The binder covered a surface of the U6 snRNA-associated Sm-like protein LSm3 made up of an exposed strand edge, a hydrophobic patch around a short helix, and a rim of basic side chains.

Target sequence: MADEVDQQQTTNTVEEPLDLIRLSLDERIYVKMRNDRELRGRLHAYDQHLNMILGDVEETVTTIEIDEETYEEIYKSTKRNIPMLFVRGDGVVLVAPPLRVG

Starting minibinder: SIEERFEKLIEEAKEEFKDDKEFSDQLVESIEEIEEKVLESDEKGKKFHKRFLIRVKGKGGGKKKERVVVINNVRSPEEAVEVIREAIKYFAQ

Predicted structure:
Amino acid sequence: MADEVDQQQTTNTVEEPLDLIRLSLDERIYVKMRNDRELRGRLHAYDQHLNMILGDVEETVTTIEIDEETYEEIYKSTKRNIPMLFVRGDGVVLVAPPLRVG
Amino acid sequence: SIEERFEKLIEEAKEEFKDDKEFSDQLVESIEEIEEKVLESDEKGKKFHKRFLIRVKGKGGGKKKERVVVINNVRSPEEAVEVIREAIKYFAQ
Repeated sequence: MADEVDQQQTTNTVEEPLDLIRLSLDERIYVKMRNDRELRGRLHAYDQHLNMILGDVEETVTTIEIDEETYEEIYKSTKRNIPMLFVRGDGVVLVAPPLRVG
Repeated sequence: SIEERFEKLIEEAKEEFKDDKEFSDQLVESIEEIEEKVLESDEKGKKFHKRFLIRVKGKGGGKKKERVVVINNVRSPEEAVEVIREAIKYFAQ
């Protein structure tokens, strides 16, 4: 019986979108969600739909408030730390390595 | 129009990275490729959910060899413009 041997090699280069996420496993990663949520955390697990489990997460949420004196828009950010977070892939807009660790 | 928005986005990328022509040219090329795919999908009337990789490699200019982001689940051409703008800001850090 002659079997085809499919040797799948993991590369250290980013050629396809999922390569970036795969290379980020067990490393810190930047994730921007819809609705102006930003996450920085350690990538513990992922799948092809970018459902992800992040650890030691710093969440930054940006909101818009109206200055009661000037009636101008003011952008305010709130940061929170989350020990473990499940991220739904359908809410993920952008994924990147953190620039400070590079 | 969406084409005008992409043209403005390209000008923003050129201005942001005017000091690194190799980086700027590759980034613009990536944006143009995304524009083409975005416009093609919109014309077909299909549900628009696109994933893109932006990868820009430097050619010996400075210490930067590669900058990369993944754009995921883009739901409209207008969203593509805005998310690419966020990617440009990310690269500029």

The structures and binding effects described here were inferred by computation, not observed at the bench.

The binder's second strand paired with the target's Val93 and Val95. Its first strand lay over the target's Val14 to Pro17, and its third helix reached toward the target's Tyr30, Lys32 and Arg34. Each trial made substitutions in the template, the best design up to that point, and was judged against it.

## Trial 1: Leu53Lys and Asn73Asp

In the binder's first strand, Leu53 rested on target residues Val14 to Pro17. Asn73, in a loop, hydrogen-bonded to the target's Arg34 and the backbone of Asp90. With both replaced, predicted binding was greatly reduced, and no reliable complex emerged. Putting a charge on a largely nonpolar patch may have been costly, but the two effects could not be separated.

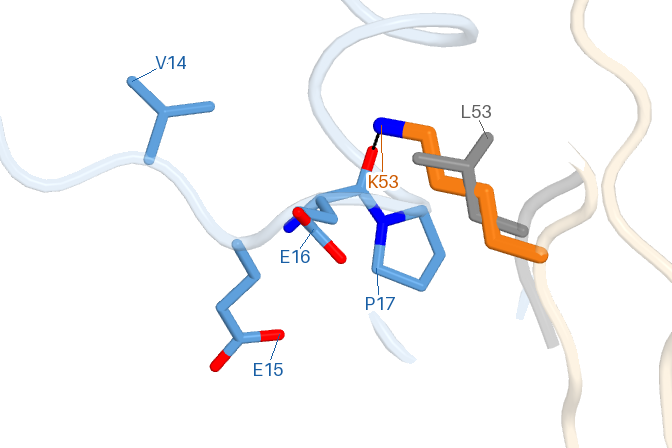
Leu53Lys is shown with the old side chain in gray, the new one in orange, and target residues Val14 to Pro17 in blue. Each close-up shows one of several predicted models, with close polar atoms joined by dashes; a bond that most other predictions lack is treated as absent in the text.

## Trial 2: Arg75Trp and Glu79Lys

Both binder residues met the target's Arg34: Arg75 lay against it despite their like charges and also bonded to the target's Asp90 backbone, while Glu79 formed a salt bridge. The variant was a far poorer predicted binder, and its placement was uncertain. Charge reversal beside the arginine was a plausible cause, as was the bulk of tryptophan.

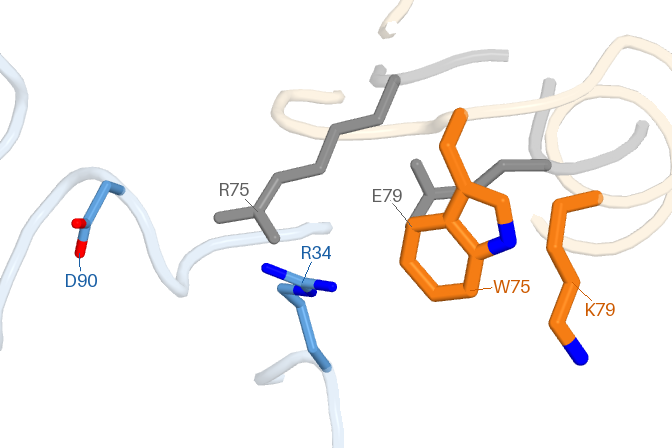
Arg75Trp and Glu79Lys are shown with target Arg34 and Asp90.

## Trial 3: Val68Glu

Val68, in the binder's second strand, touched the target's Val14 and Leu20. The predicted effect of glutamate was negative. The binder shifted, Glu68 only grazed the target's Tyr46 and Asp47, and binder Arg67 and Tyr90 left the target's Leu99. In this template, the carboxylate apparently could not settle on the hydrophobic patch.

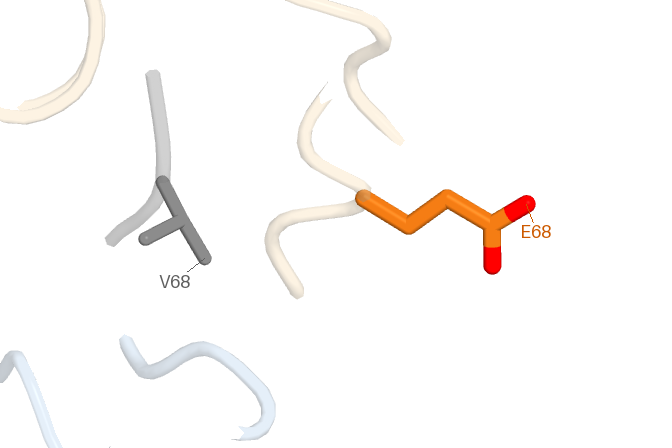
Val68Glu is shown with the old binder laid onto the new pose and no target residue near enough to draw.

## Trial 4: Arg55His and Asn73Asp

The binder's Arg55 hydrogen-bonded to the backbone of target Val14, and Asn73 linked target Arg34 and Asp90. Predicted binding was essentially unchanged, and the template stayed. His55 kept the bond and added packing on Val14, while Asp73 exchanged the Asp90 bond for a salt bridge with Arg34. Since aspartate was tolerated here, Leu53Lys became the likelier culprit in trial 1.

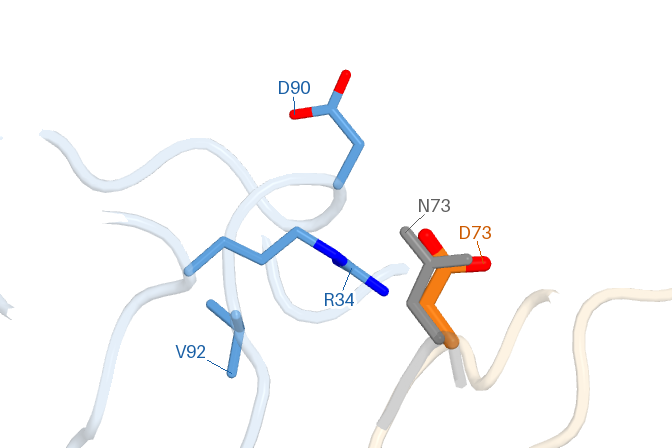
Asn73Asp is shown with target Arg34, Asp90 and Val92.

## Trial 5: Arg51Tyr and Leu53Phe

The binder's Arg51 lay along target Pro17 and Leu50 and hydrogen-bonded to the backbone of Gln48; Leu53 covered target Val14 to Pro17. The aromatic pair was inferior by the score. Tyr51 retained only Pro17, which Phe53 no longer touched, and binder Asn72 lost its bond to target Gly89 and its packing on Val92. One or both rigid rings probably fitted less closely than the flexible originals.

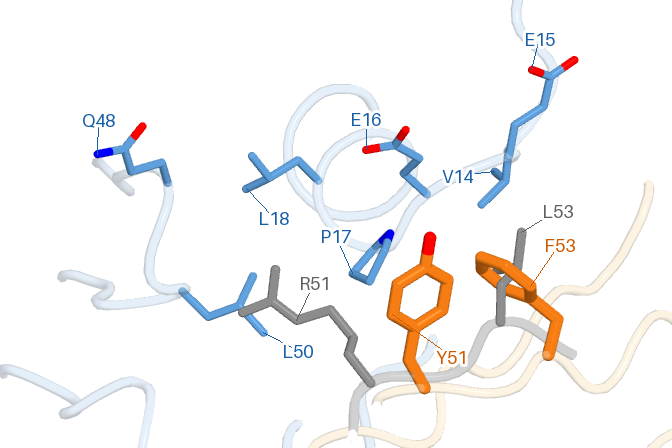
Arg51Tyr and Leu53Phe are shown with target Val14 to Leu18, Gln48 and Leu50.

## Trial 6: Glu86Gln

Glu86, on the binder's third helix, lay against the target's Lys32 and formed a salt bridge with it. The amide was expected to hurt binding. Gln86 preserved the packing but lost the ion pair, and because the two side chains are nearly the same shape, charge was the likely difference.

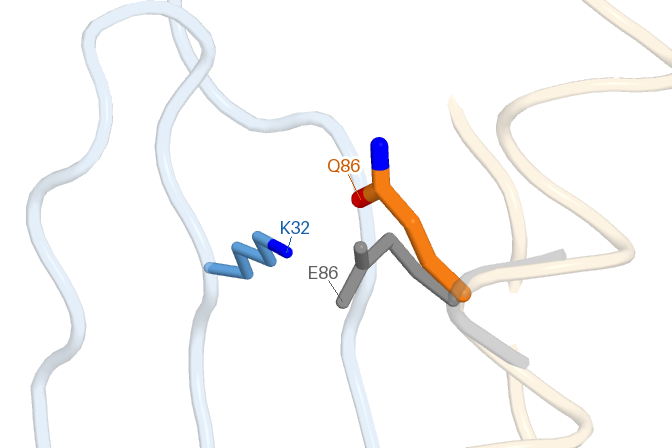
Glu86Gln is shown with target Lys32.

## Trial 7: Tyr90Phe

Further along that helix, Tyr90 touched the target's Tyr30, Ala96 and Leu99 and hydrogen-bonded to the backbone of Pro97. Removing its hydroxyl reduced predicted binding. Phe90 made the same packing contacts without the bond, suggesting that a purely nonpolar ring was a poor match for this site.

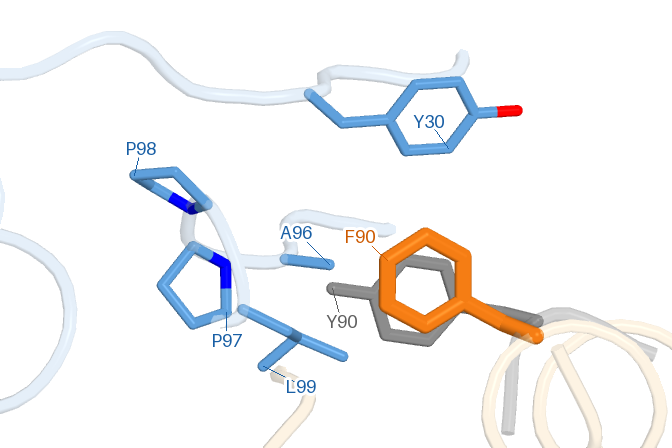
Tyr90Phe is shown with target Tyr30 and Ala96 to Leu99.

## Trial 8: Tyr90Glu

The same binder tyrosine, which spanned target Tyr30, Ala96, Pro97 and Leu99, was exchanged for an acid. The predicted effect was positive, and the variant became the template. Glu90 touched only Tyr30, so the contacts did not explain the gain. A polar tip may have mattered more than a ring, with the target's nearby Arg40 perhaps favoring a negative charge.

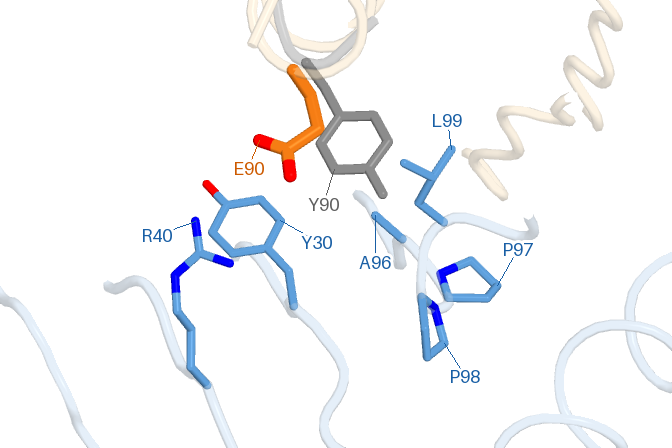
Tyr90Glu is shown with target Tyr30, Arg40 and Ala96 to Leu99.

## Trial 9: Arg51Trp

The binder's Arg51 still joined target Pro17, Leu50 and the Gln48 backbone. Tryptophan gave a poorer predicted binder. It lay on Glu16 and Pro17 but missed Leu50 and Gln48. Binder Asn72 lost its bond to target Gly89, although binder Gln93 gained one to Arg40. As with tyrosine, the ring seemed unable to reproduce arginine's reach.

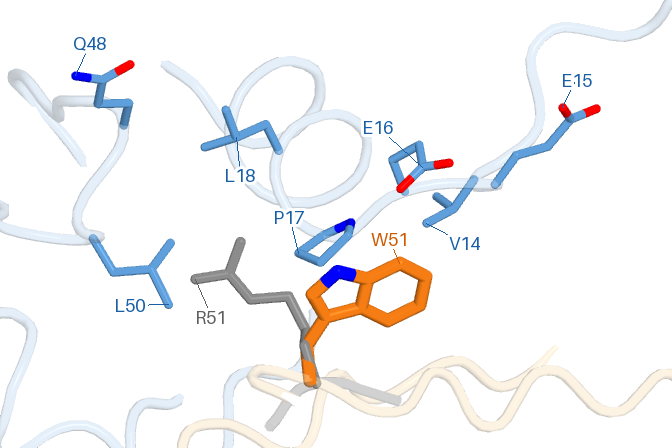
Arg51Trp is shown with target Val14 to Leu18, Gln48 and Leu50.

## Trial 10: Arg51Lys

This substitution preserved the charge of the binder arginine that contacted target Pro17, Gln48 and Leu50. By the score, the result was inferior. Lys51 kept the backbone bond to Gln48 but lost the packing on the other two, so charge and a hydrogen bond alone appeared insufficient.

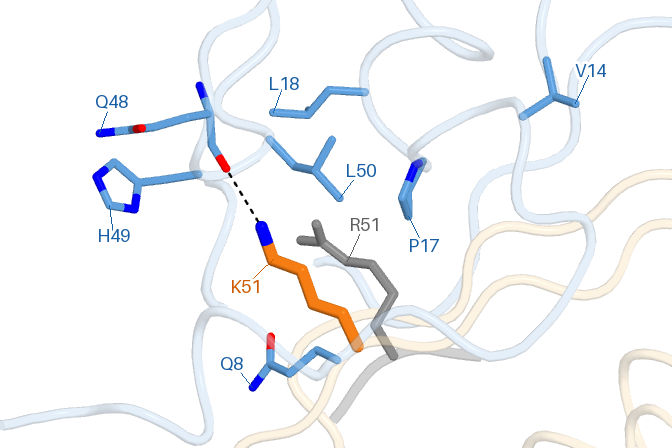
Arg51Lys is shown with target residues including Pro17, Gln48 and Leu50.

## Trial 11: Glu66Asn and Arg75Tyr

In the current template, binder Glu66 made a backbone-to-backbone hydrogen bond with target Arg100, and Arg75 leaned on target Arg34. Predicted binding was sharply reduced. Asn66 had no lasting contact and binder Val69 left target Ala96, though Tyr75 stayed on Arg34 and binder Asn73 gained contacts. Asparagine is a weak strand former and may have loosened the pairing, but the ring could also have contributed.

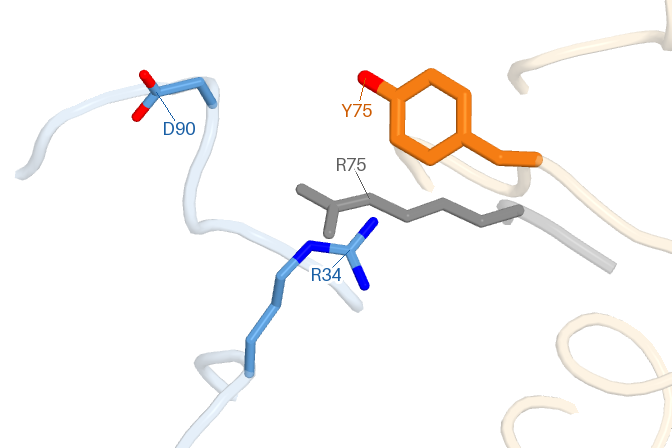
Arg75Tyr is shown with target Arg34 and Asp90.

## Trial 12: Arg51Lys and Val56Ala

The binder's Arg51 touched target Pro17, Gln48 and Leu50, whereas Val56 had no persistent contact. The pair was about level with the template by the score and was not adopted. Ala56 made no contact either, but Lys51 now lay on target Pro17, Leu18 and Leu50 while bonding to Gln48. That packing might account for the difference from trial 10, though how alanine influenced it was unclear.

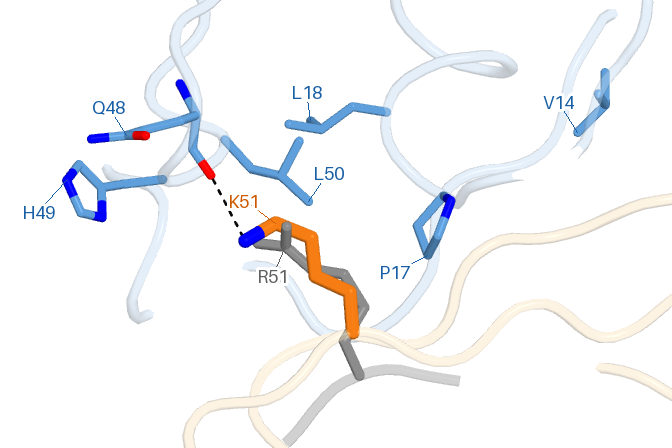
Arg51Lys is shown with target Val14, Pro17, Leu18 and Gln48 to Leu50.

## Trial 13: Val68Glu and Val69Ala

In the binder's second strand, Val68 now touched target Leu20 and Pro97, and Val69 touched Leu94 and Ala96. The double variant was a better predicted binder and became the template. Glu68 stayed on Leu20, Ala69 kept Ala96, and binder Ala87 reached Leu94. The smaller alanine may have let the helix approach. Unlike in trial 3, Glu68 was accompanied by Ala69 and Glu90, either of which might have accommodated it.

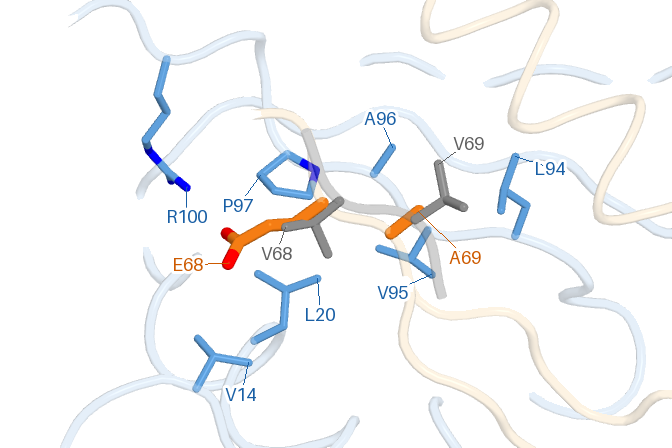
Val68Glu and Val69Ala are shown with target Val14, Leu20, Leu94 to Pro97 and Arg100.

## Trial 14: Lys64Glu and Glu66Val

The binder's Lys64, in a loop, had no regular partner, while Glu66 paired with the backbone of target Arg100. Predicted binding improved, and both substitutions were carried forward. Glu64 formed a backbone bond with target Gly102, and Val66 added packing on Arg100 to the existing bond. Elsewhere, binder Glu86 gained a bond to target Tyr30, while binder Arg55 lost its bond to Val14 and Val70 left Ile21. Longer pairing with the target's tail was the likely benefit, perhaps aided by valine's preference for strands.

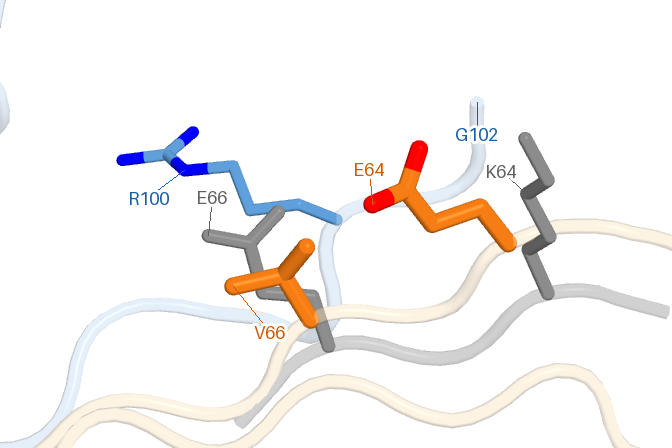
Lys64Glu and Glu66Val are shown with target Arg100 and Gly102.

## Trial 15: Glu64Gln and Arg75Gln

Binder Glu64 held the backbone of target Gly102, and Arg75 sat against target Arg34. The predicted effect was neutral, leaving the template in place. The glutamines preserved both contacts, and the like-charge pairing with Arg34 disappeared. Neither charge seemed essential, unless their effects cancelled.

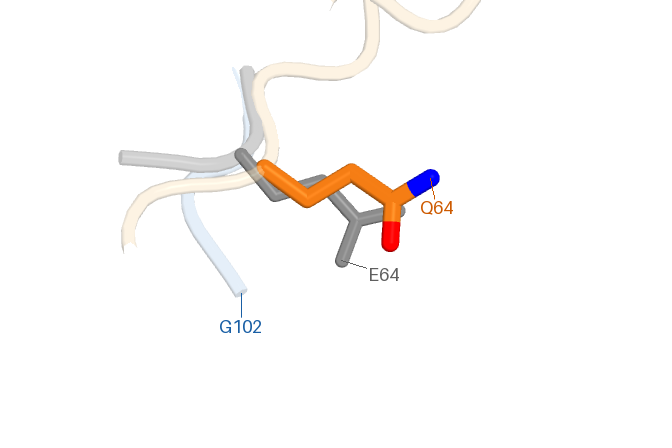
Glu64Gln is shown with target Gly102.

## Trial 16: Val66Ile and Ala87Ser

The binder's Val66 bonded to and rested on target Arg100, while Ala87 touched target Leu94. These substitutions were expected to make little difference and were not retained. Ile66 kept the backbone bond without the packing, and Ser87 still met Leu94. The main-chain pairing therefore probably counted for more than the side-chain contact.

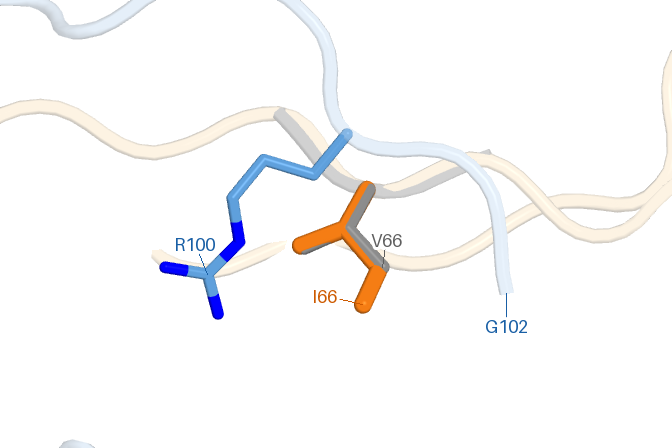
Val66Ile is shown with target Arg100 and Gly102.

## Trial 17: Arg51Lys and Val66Pro

Binder Arg51 engaged target Pro17, Gln48 and Leu50, and Val66 paired with target Arg100. The variant was inferior by the score. Lys51 packed as in trial 12, but Pro66 lost Arg100, and binder residues 63 to 65 released target Leu99, Val101 and Gly102. New contacts from binder Arg55 and Glu68 to target Val14 did not compensate. Proline, which lacks a backbone NH, probably broke the strand pairing.

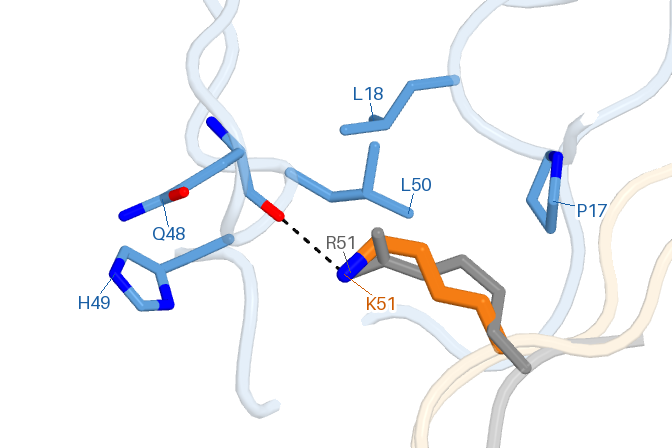
Arg51Lys is shown with target Pro17, Leu18 and Gln48 to Leu50.

## The resulting design

The best design came from trial 14 and carried Lys64Glu, Glu66Val, Val68Glu, Val69Ala and Tyr90Glu. It was a far better predicted binder than the start. Its confidently modelled interface included salt bridges from binder Glu68 to target Arg100 and from binder Glu90 to target Arg40.

Final sequence: SIEERFEKLIEEAKEEFKDDKEFSDQLVESIEEIEEKVLESDEKGKKFHKRFLIRVKGKGGGKEKVREAVINNVRSPEEAVEVIREAIKEFAQ

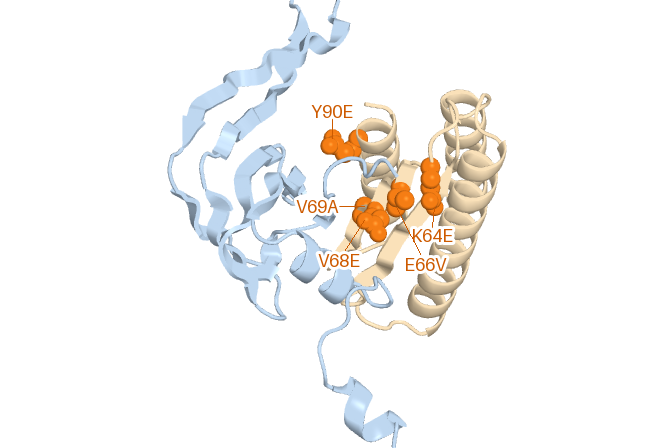
The final complex is shown with the target in pale blue, the binder in pale orange, and side chains that differ from the start as orange spheres.

Against LSm3, the predictions favored extended backbone pairing, from binder Asn72 and Val70 on target Val93 and Val95 to binder positions 66 and 64 on target Arg100 and Gly102. Valine or isoleucine suited position 66, while variants with asparagine or proline there lost the pairing.

On the target's hydrophobic patch, they favored binder Leu53 and Arg51, the latter combining packing with a hydrogen bond. Lysine at 51 was inconsistent, and designs with rings at either position or lysine at 53 fared worse. Glutamate at 68 was favored only alongside Ala69 and Glu90.

Toward the target's basic rim, the predictions favored acids at binder positions 86 and 90, and every template kept Glu79 opposite target Arg34. Glutamine at 86 and phenylalanine at 90 were disfavored. Lysine at 79 and aromatics at 75 also warranted caution, although each was tried only with another substitution.